# Side-chain changes in a nanobody designed against a Ruminococcus toxin-domain protein

The starting design was a nanobody (VHH) modelled against a polymorphic toxin type 50 domain-containing protein from Ruminococcus. All structures and binding effects described here were computed, and none was measured.

Target sequence: MPEKISGKSLISGADSGIIRDERIVNAVSAGEISLKLNPEKQNAHILSAPGYDPAENKSYFTISLEEIQEIVNQYYGTGEVTIGRNGIKNAKEYITVPYDLGVCVTKSGEILGKTNRFRVHYSKSRTHAVPAKKEEQE

Starting nanobody: QVQLVETGGGLVQAGGSLRLSCATSGFTVSTYIMGWYRQAPGKERELVASIRPSGIADYADSVKGRFTISRDNAKNTISLEMNSLKPDDTAVYYCNIAILTPRRKLNWGQGTQVTVSS

Backbone model:
Amino acid sequence: MPEKISGKSLISGADSGIIRDERIVNAVSAGEISLKLNPEKQNAHILSAPGYDPAENKSYFTISLEEIQEIVNQYYGTGEVTIGRNGIKNAKEYITVPYDLGVCVTKSGEILGKTNRFRVHYSKSRTHAVPAKKEEQE
Amino acid sequence: QVQLVETGGGLVQAGGSLRLSCATSGFTVSTYIMGWYRQAPGKERELVASIRPSGIADYADSVKGRFTISRDNAKNTISLEMNSLKPDDTAVYYCNIAILTPRRKLNWGQGTQVTVSS
Repeated sequence: MPEKISGKSLISGADSGIIRDERIVNAVSAGEISLKLNPEKQNAHILSAPGYDPAENKSYFTISLEEIQEIVNQYYGTGEVTIGRNGIKNAKEYITVPYDLGVCVTKSGEILGKTNRFRVHYSKSRTHAVPAKKEEQE
Repeated sequence: QVQLVETGGGLVQAGGSLRLSCATSGFTVSTYIMGWYRQAPGKERELVASIRPSGIADYADSVKGRFTISRDNAKNTISLEMNSLKPDDTAVYYCNIAILTPRRKLNWGQGTQVTVSS
């Protein structure tokens, strides 16, 4: 039982103040989902990556895979977590940072604009992140 | 135990400069996106500058070109150099982890008052 990390911060002992969603922490510890971004899946969402194809109308990051991985490693479980009918193995998490890191594109190819928000699609081996539309104000 | 202590505020005339410092303990500042926030009377606390683990800085439009955020990894500190100060910069300034999910932030320090006279 990983009681030390269940809903608690991973910065330093009990006094860090950063709190993570215990469902995500437990799933990572149990190997049910991975924090490691799958390069093939992720590169399809990175503008500068060899796997990106603009004709596929995918939202894309303007930061590197390495930076996305750093953010996920430091901030997992701190965002807005959703767990659908398929359970923790397909959990999603929205994370918002203080700078624009990608561009949202619709399936029809419409450029919606820059965003500082992204969604992690958790998986055992194919975890990846996708830029997400900024939350609507009011 | 995590602590954030802001210093360096004061009274300055418009056009002047100040350098703020954030002493931290209980975590490593270089591994997080860190930021400076400010809160003016009657206004919400706003992020004005942030620094990524890579060292890349990002700024609110209202301070871009006038403020510079920096990090000293050896001292585990974050600083804010403020130049060309305006009366609108008057606020209490705070440092924190610059994640925008509110319930994930560290407890705020006391802040440091910056007052810019016209």

Numbering is sequential along each chain and follows no antibody scheme. Residues belong to the nanobody unless marked as the target's.

In CDR1, Tyr32 and Ile33 rested against the target helix bearing Gln74 and Tyr75. Arg52 in CDR2 formed a salt bridge with target Glu67, while Ser50 and framework Leu47 lay on target Pro98. CDR3 spanned the target's Thr96–Pro98 segment and its loops around Ile18 and Thr78. Each mutant was built from, and compared with, the best design so far, called the template.

## 1. Ile99 to Pro, Leu100 to Phe, Thr101 to Leu

In CDR3, Ile99 touched target Tyr75 and Thr101 touched target Gly79. Leu100 lay along target Thr96–Pro98, pairing backbones with Thr96. The mutant showed a large predicted loss. The nanobody shifted: Pro99 reached target Tyr75, Thr96 and Val97, and Leu101 met target Thr78, but Phe100 kept no lasting contact. Proline restricts the backbone and may have pulled its neighbour out of register.

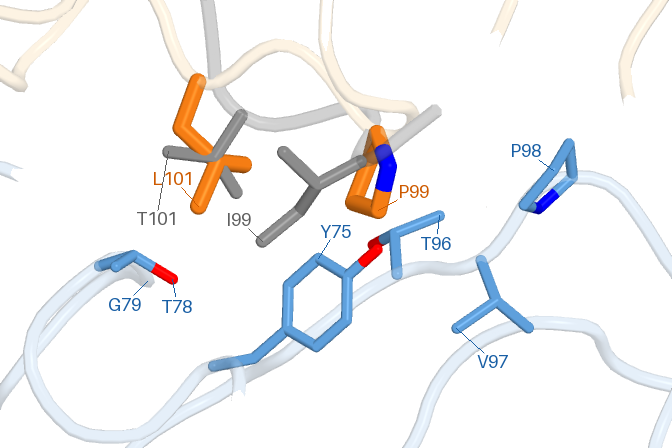
Ile99 to Pro and Thr101 to Leu near target Tyr75, Thr78 and Thr96, with old side chains gray, new ones orange and target residues blue. In every panel, a dashed line is a polar contact in that particular model; the discussion ignores those that don't recur across predictions.

## 2. Tyr32 to Thr, Ile33 to Phe, Arg52 to Leu

Tyr32 contacted target Ile18 and Tyr75 and hydrogen-bonded to target Gln74. Ile33 sat among target Tyr75 and Val97–Tyr99, and Arg52 paired with target Glu67. Together the changes were predicted to impair binding severely. No reliable binding mode emerged, plausibly because an aromatic contact and a salt bridge were removed while a buried side chain was enlarged.

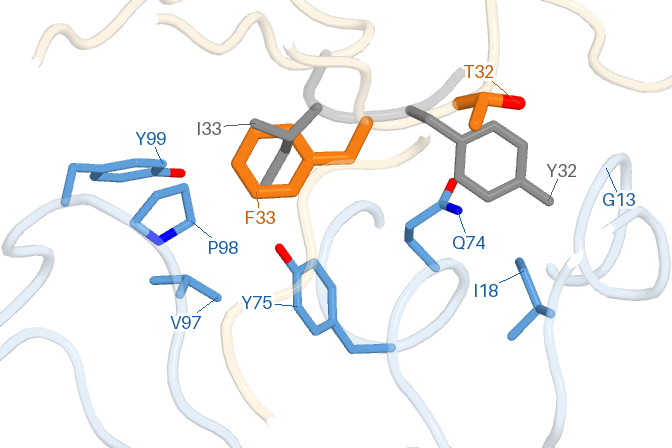
Ile33 to Phe and Tyr32 to Thr near target Ile18, Gln74, Tyr75 and Pro98.

## 3. Gly26 to Asn, Ile33 to Tyr, Leu106 to Ser

Gly26 in CDR1 had no regular partner, Ile33 bonded through its backbone to target Tyr75, and Leu106 in CDR3 touched target Gly17. This combination was predicted to be highly damaging. The nanobody could not be placed with confidence. A second failure involving a ring at position 33 suggested limited room there, although neither mutant isolated that change.

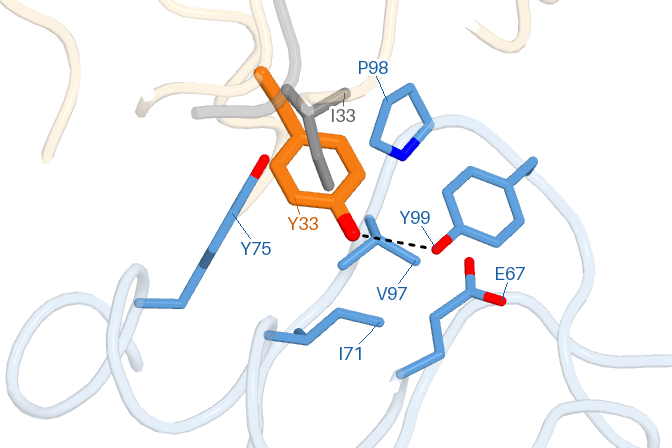
Ile33 to Tyr near target Tyr75, Val97, Pro98 and Tyr99.

## 4. Asp58 to Glu, Leu100 to Gly

Asp58 in CDR2 only grazed target Pro98 and Tyr99, whereas Leu100 covered target Thr96–Pro98. A large predicted loss followed, and the arrangement of the complex became uncertain. Glycine removes the hydrophobic side chain and loosens the backbone, a likely cost, though Glu58 may also have contributed.

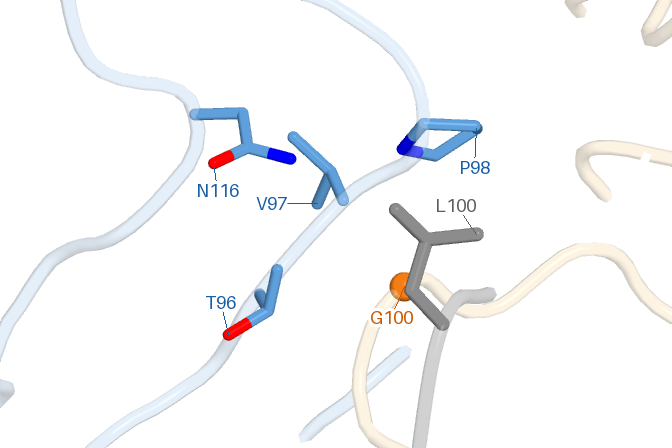
Leu100 to Gly beside target Thr96, Val97 and Pro98.

## 5. Thr31 to Ser, Pro53 to Ile, Arg104 to Asn

Thr31 in CDR1 brushed target Gln74, and Pro53 in CDR2 brushed target Glu70. Arg104 in CDR3 hydrogen-bonded to the target backbone at Ile19, Gly77 and Thr78. The mutant was predicted to improve binding and became the template.

The nanobody settled differently, with Ile53 against target Glu70 and the Ile33 backbone bonded to target Gln74. Ser31 remained peripheral, and Asn104 had no persistent partner. Closer packing on the helix may have outweighed the lost arginine bonds.

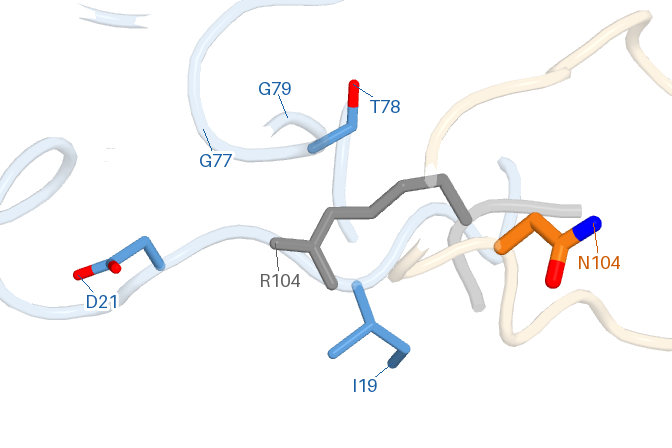
Arg104 to Asn near target Ile19, Gly77 and Thr78.

## 6. Ile33 to His, Ile99 to Asn

Ile33 now lay on target Gln74 and Tyr75, and Ile99 on target Ile18 and Tyr75. The pair was predicted to impair binding markedly. His33 hydrogen-bonded to target Tyr75 and Asn99 to target Thr78, but the backbone bonds from Ile33 and Ala98 to target Gln74 disappeared. The new bonds probably did not repay the cost of burying polar groups.

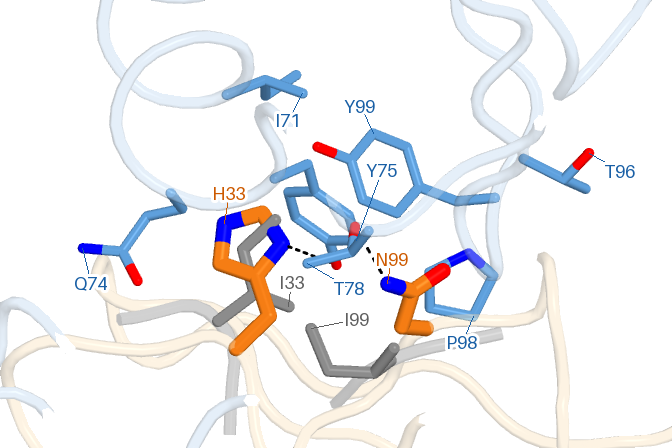
Ile33 to His and Ile99 to Asn near target Gln74, Tyr75 and Thr78.

## 7. Ser50 to Val, Asp58 to Glu, Leu100 to His

Ser50 touched target Pro98, Asp58 touched target Tyr99, and Leu100 followed target Thr96–Pro98. The result was a large predicted loss, without a dependable model of the complex. All the changes bordered one largely nonpolar patch, which added bulk or a polar histidine could have disturbed.

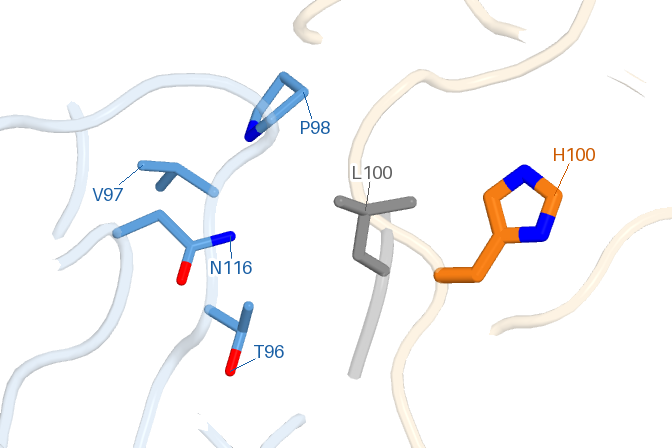
Leu100 to His beside target Thr96, Val97 and Pro98.

## 8. Gly26 to Tyr, Ile99 to Gly, Thr101 to Tyr

Gly26 skimmed target Asp15, and Ile99 contacted target Ile18 and Tyr75. Thr101 hydrogen-bonded to target Thr78 and touched target Gly79, Ile95 and Thr96. These changes were predicted to be advantageous, and all were carried forward.

In the shifted complex, Tyr101 paired backbones with target Thr78 and lay over target Gly79 and Glu80. Tyr32 gained a hydrogen bond to target Arg20, and the Ile33 backbone returned to target Tyr75. Tyr26 and Gly99 made only faint contact. Glycine may have let CDR3 bend into this arrangement, but its effect was not separated from the others.

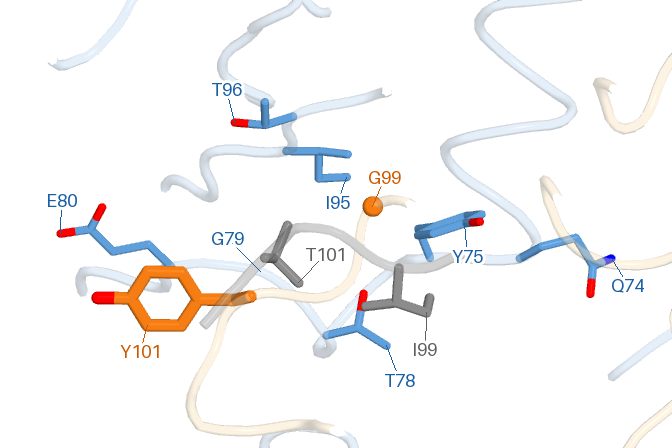
Thr101 to Tyr and Ile99 to Gly near target Tyr75, Thr78, Gly79 and Glu80.

## 9. Asp58 to His, Asn104 to Asp

Asp58 rested on target Tyr99. Asn104 had come to touch target Ile18 and Ile19, bonding to the latter's backbone. The mutant was predicted to be very damaging, and its placement was unresolved. Aspartate cannot donate a hydrogen bond as asparagine does and may sit poorly near backbone carbonyls. His58 remained another possible cause.

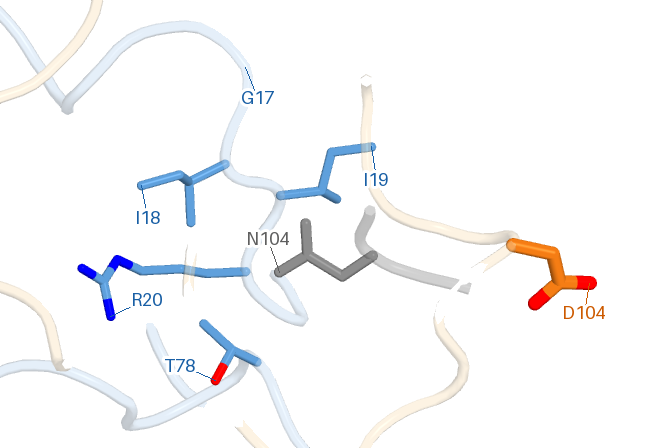
Asn104 to Asp near target Ile18, Ile19 and Arg20, with the mutant laid onto the template's pose.

## 10. Tyr32 to Leu, Ile53 to Glu

Tyr32 hydrogen-bonded to target Asp15 and Arg20 while contacting target Ile18, Gln74 and Tyr75. Ile53 lay on target Glu70 and Gln74. Changing both gave a large predicted loss and no convincing complex. Leucine lacks tyrosine's ring and hydroxyl, and Glu53 would probably be repelled by target Glu70.

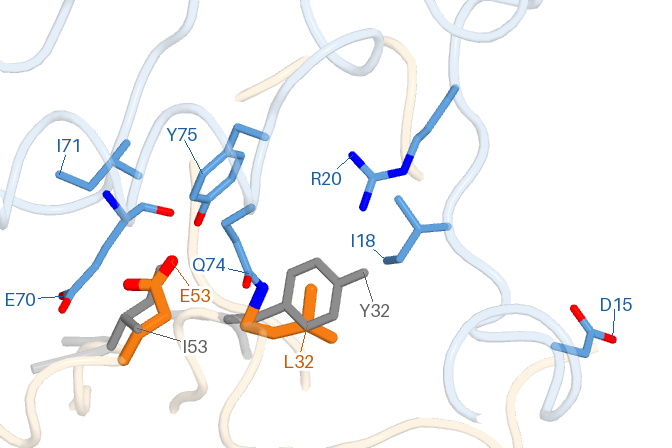
Tyr32 to Leu and Ile53 to Glu near target Asp15, Arg20, Glu70 and Gln74.

## 11. Ser31 to Arg, Leu100 to Met

Ser31 made marginal contact with target Gln74, and Leu100 now sat on target Tyr75 and Thr78. The changes were predicted to be tolerated, with no clear difference, so the template was kept. Arg31 leaned on target Gln74, and Met100 retained leucine's partners while adding target Ile18. Ile97 lost its contact with target Ile18, and Asn104 its bond to target Ile19, so the gains and losses may have cancelled.

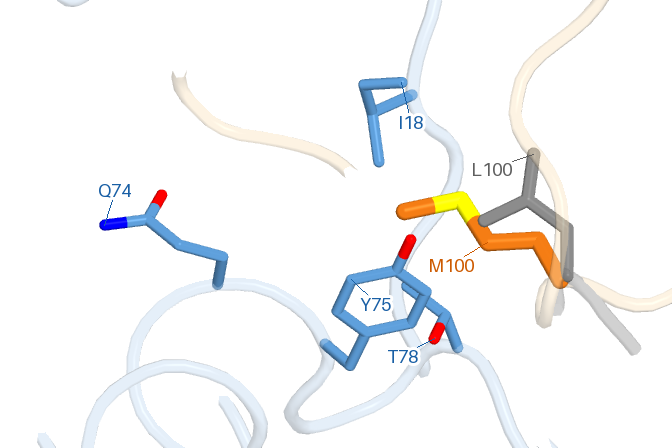
Leu100 to Met near target Ile18, Tyr75 and Thr78.

## 12. Tyr26 to Gly, Ile33 to Val, Asn104 to Tyr

Tyr26 grazed target Asp15 and Ser16. Ile33 contacted target Tyr75, Val97 and Pro98, and Asn104 met target Ile18 and Ile19. This mutant was predicted to impair binding substantially. The nanobody moved, leaving Gly26 without a partner and Tyr104 on target Ile18, Tyr75 and Thr78. Val33 packed only against target Pro98, and its backbone bond switched from target Tyr75 to Gln74, suggesting that valine underfilled the site.

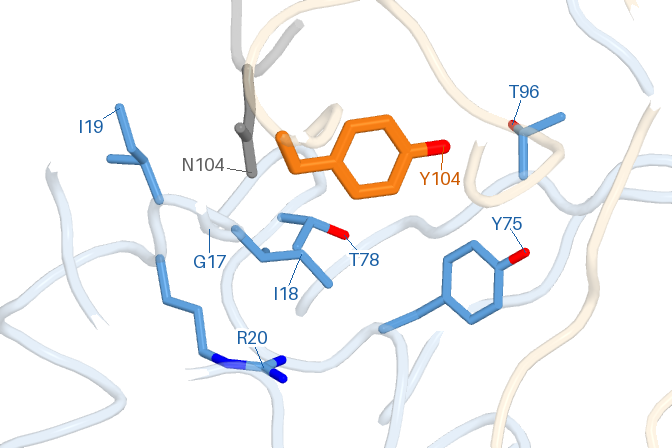
Asn104 to Tyr near target Ile18, Ile19, Tyr75 and Thr78.

## 13. Ala98 to Ile, Gly99 to Leu, Leu106 to His

In CDR3, Ala98 touched target Pro98 and bonded through its backbone to target Tyr75. Gly99 skimmed target Tyr75 and Thr96, and Leu106 touched target Gly17. The predicted loss was large. Leu99 took over target Tyr75 and Thr78, while Leu100 moved back to target Thr96–Pro98. Ile98 lacked the backbone bond, and His106 had no stable contact. The extra bulk probably displaced the loop.

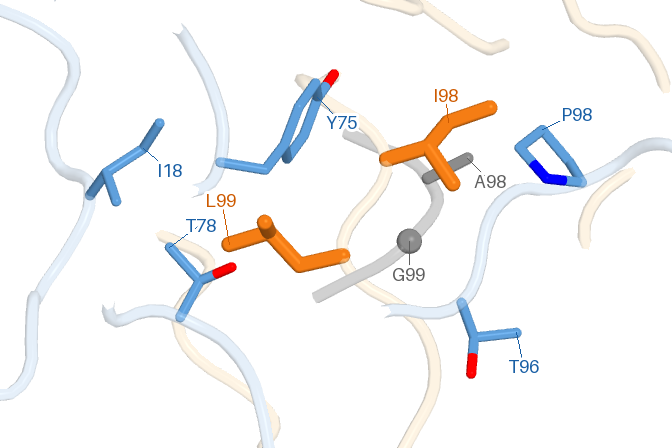
Ala98 to Ile and Gly99 to Leu near target Tyr75, Thr78 and Pro98.

## 14. Thr28 to Phe, Ala98 to Leu, Gly99 to Tyr

Thr28 in CDR1 brushed target Lys8 and Ile11, while Ala98 and Gly99 lay beside target Tyr75. The combination was predicted to be strongly damaging. Phe28 reached the target's N-terminal residues, Leu98 kept alanine's contacts, and the nanobody's Tyr99 covered target Thr96–Pro98. The pose shifted and Leu47 left target Pro98. Crowding in CDR3 was again plausible, though the added contacts did not themselves explain the loss.

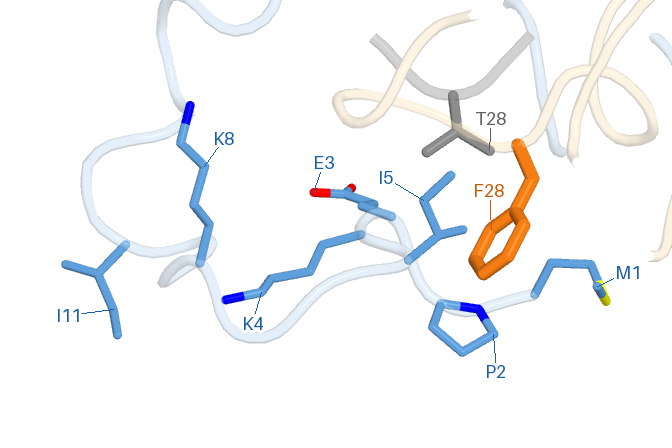
Thr28 to Phe near target Met1, Pro2, Glu3 and Ile5.

## 15. Tyr26 to Gly, Asn104 to Tyr

Tyr26 lay at the edge of target Asp15 and Ser16, and Asn104 against target Ile18 and Ile19. The pair yielded a predicted gain and became the template. Gly26 formed a backbone hydrogen bond with target Gly17, while Tyr104 spread over target Ile19, Arg20, Asp21 and Thr78. Both probably tightened the fit to the target's loops. Mutant 12 differed only by Ile33 to Val, which tied its predicted loss to that small truncation.

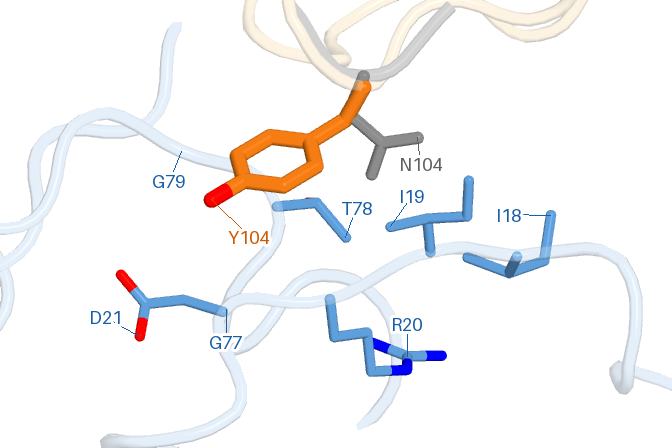
Asn104 to Tyr near target Ile19, Arg20, Asp21 and Thr78.

## 16. Ser31 to Asp, Ala98 to Val, Leu106 to Phe

Ser31 rested on target Gln74, Ala98 met target Tyr75 and Pro98, and Leu106 lightly touched target Gly17 and Ile18. The changes were predicted to impair binding greatly. Asp31 and Val98 kept the same partners, and Phe106 pressed on target Gly17 and Ile18. However, the nanobody shifted, separating Gly26 from target Gly17 and Phe27 from target Ile18, and breaking the bond from Tyr32 to target Asp15. Bulkier CDR3 residues may have pushed CDR1 off this loop.

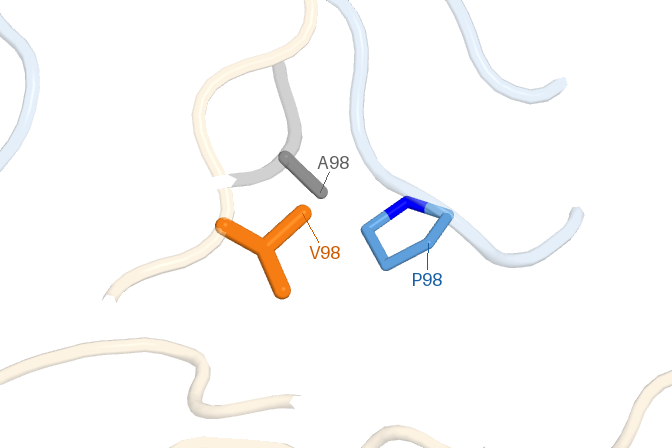
Ala98 to Val beside target Pro98.

## 17. Phe27 to Tyr, Tyr32 to Arg

In CDR1, Phe27 contacted target Asp15 and Ile18, and Tyr32 bridged the target's Asp15–Arg20 loop and its helix. The mutant brought a large predicted loss. In the altered pose, Tyr27 only skirted target Ser16–Ile18, and Arg32 touched just target Gln74. The backbone bonds to target Gly17 from Gly26 and to target Tyr75 from Ile33 were lost. Arginine probably could not reproduce the ring's fit, particularly near the like-charged target Arg20.

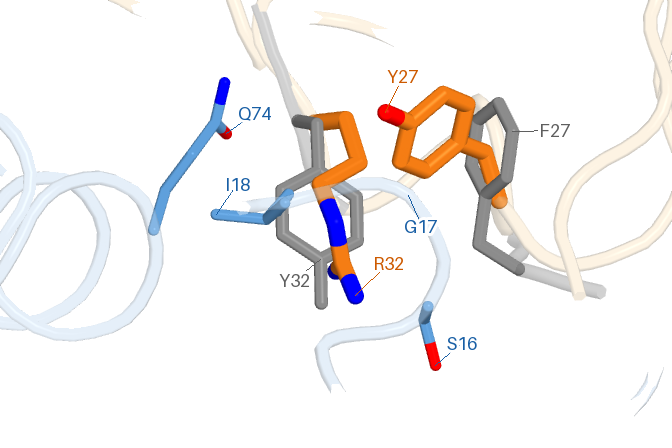
Tyr32 to Arg and Phe27 to Tyr near target Gly17, Ile18 and Gln74, with the template laid onto the new pose.

## The best design and the target's preferences

Mutant 15 was the best design, with a confidently modelled interface and a large predicted gain over the start. It carried Thr31 to Ser, Pro53 to Ile, Ile99 to Gly, Thr101 to Tyr and Arg104 to Tyr.

Final nanobody: QVQLVETGGGLVQAGGSLRLSCATSGFTVSSYIMGWYRQAPGKERELVASIRISGIADYADSVKGRFTISRDNAKNTISLEMNSLKPDDTAVYYCNIAGLYPRYKLNWGQGTQVTVSS

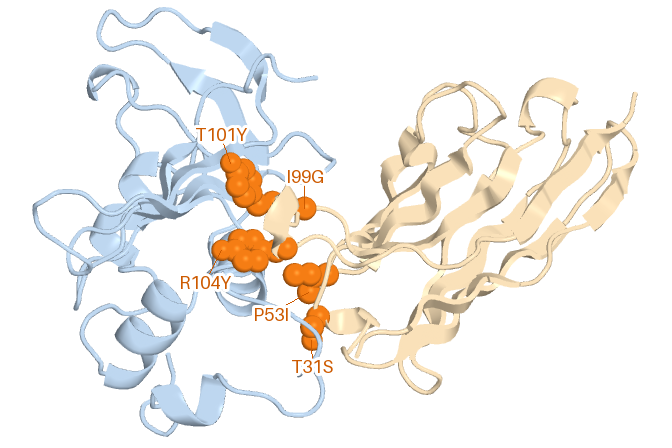
The final complex, with the target pale blue, the nanobody pale orange and side chains differing from the start as orange spheres.

The predictions favored an interface centred on target Tyr75. Tyr32 supplied a ring and hydrogen bonds linking the helix to target Asp15 and Arg20. Position 33 called for isoleucine against target Tyr75, Val97 and Pro98, where even valine fell short. Gly26 and Phe27 fitted the target's Asp15–Ile18 loop, while nonpolar Ile53 and positively charged Arg52 met target Glu70 and Glu67, respectively.

In CDR3, the models preferred small residues at 98 and 99, followed by leucine or methionine at 100. Tyrosines at 101 and 104 covered the target's loops on either side of Thr78.

Most changes were tested in groups, so the warnings are largely inferences. The predictions disfavored replacing Tyr32, Ile33 or Asp58, adding bulk at 98 or 99, and placing acids at 53 or 104. Extra side-chain contacts were of little predicted value when the backbone bonds to target Gly17 or Tyr75 were given up.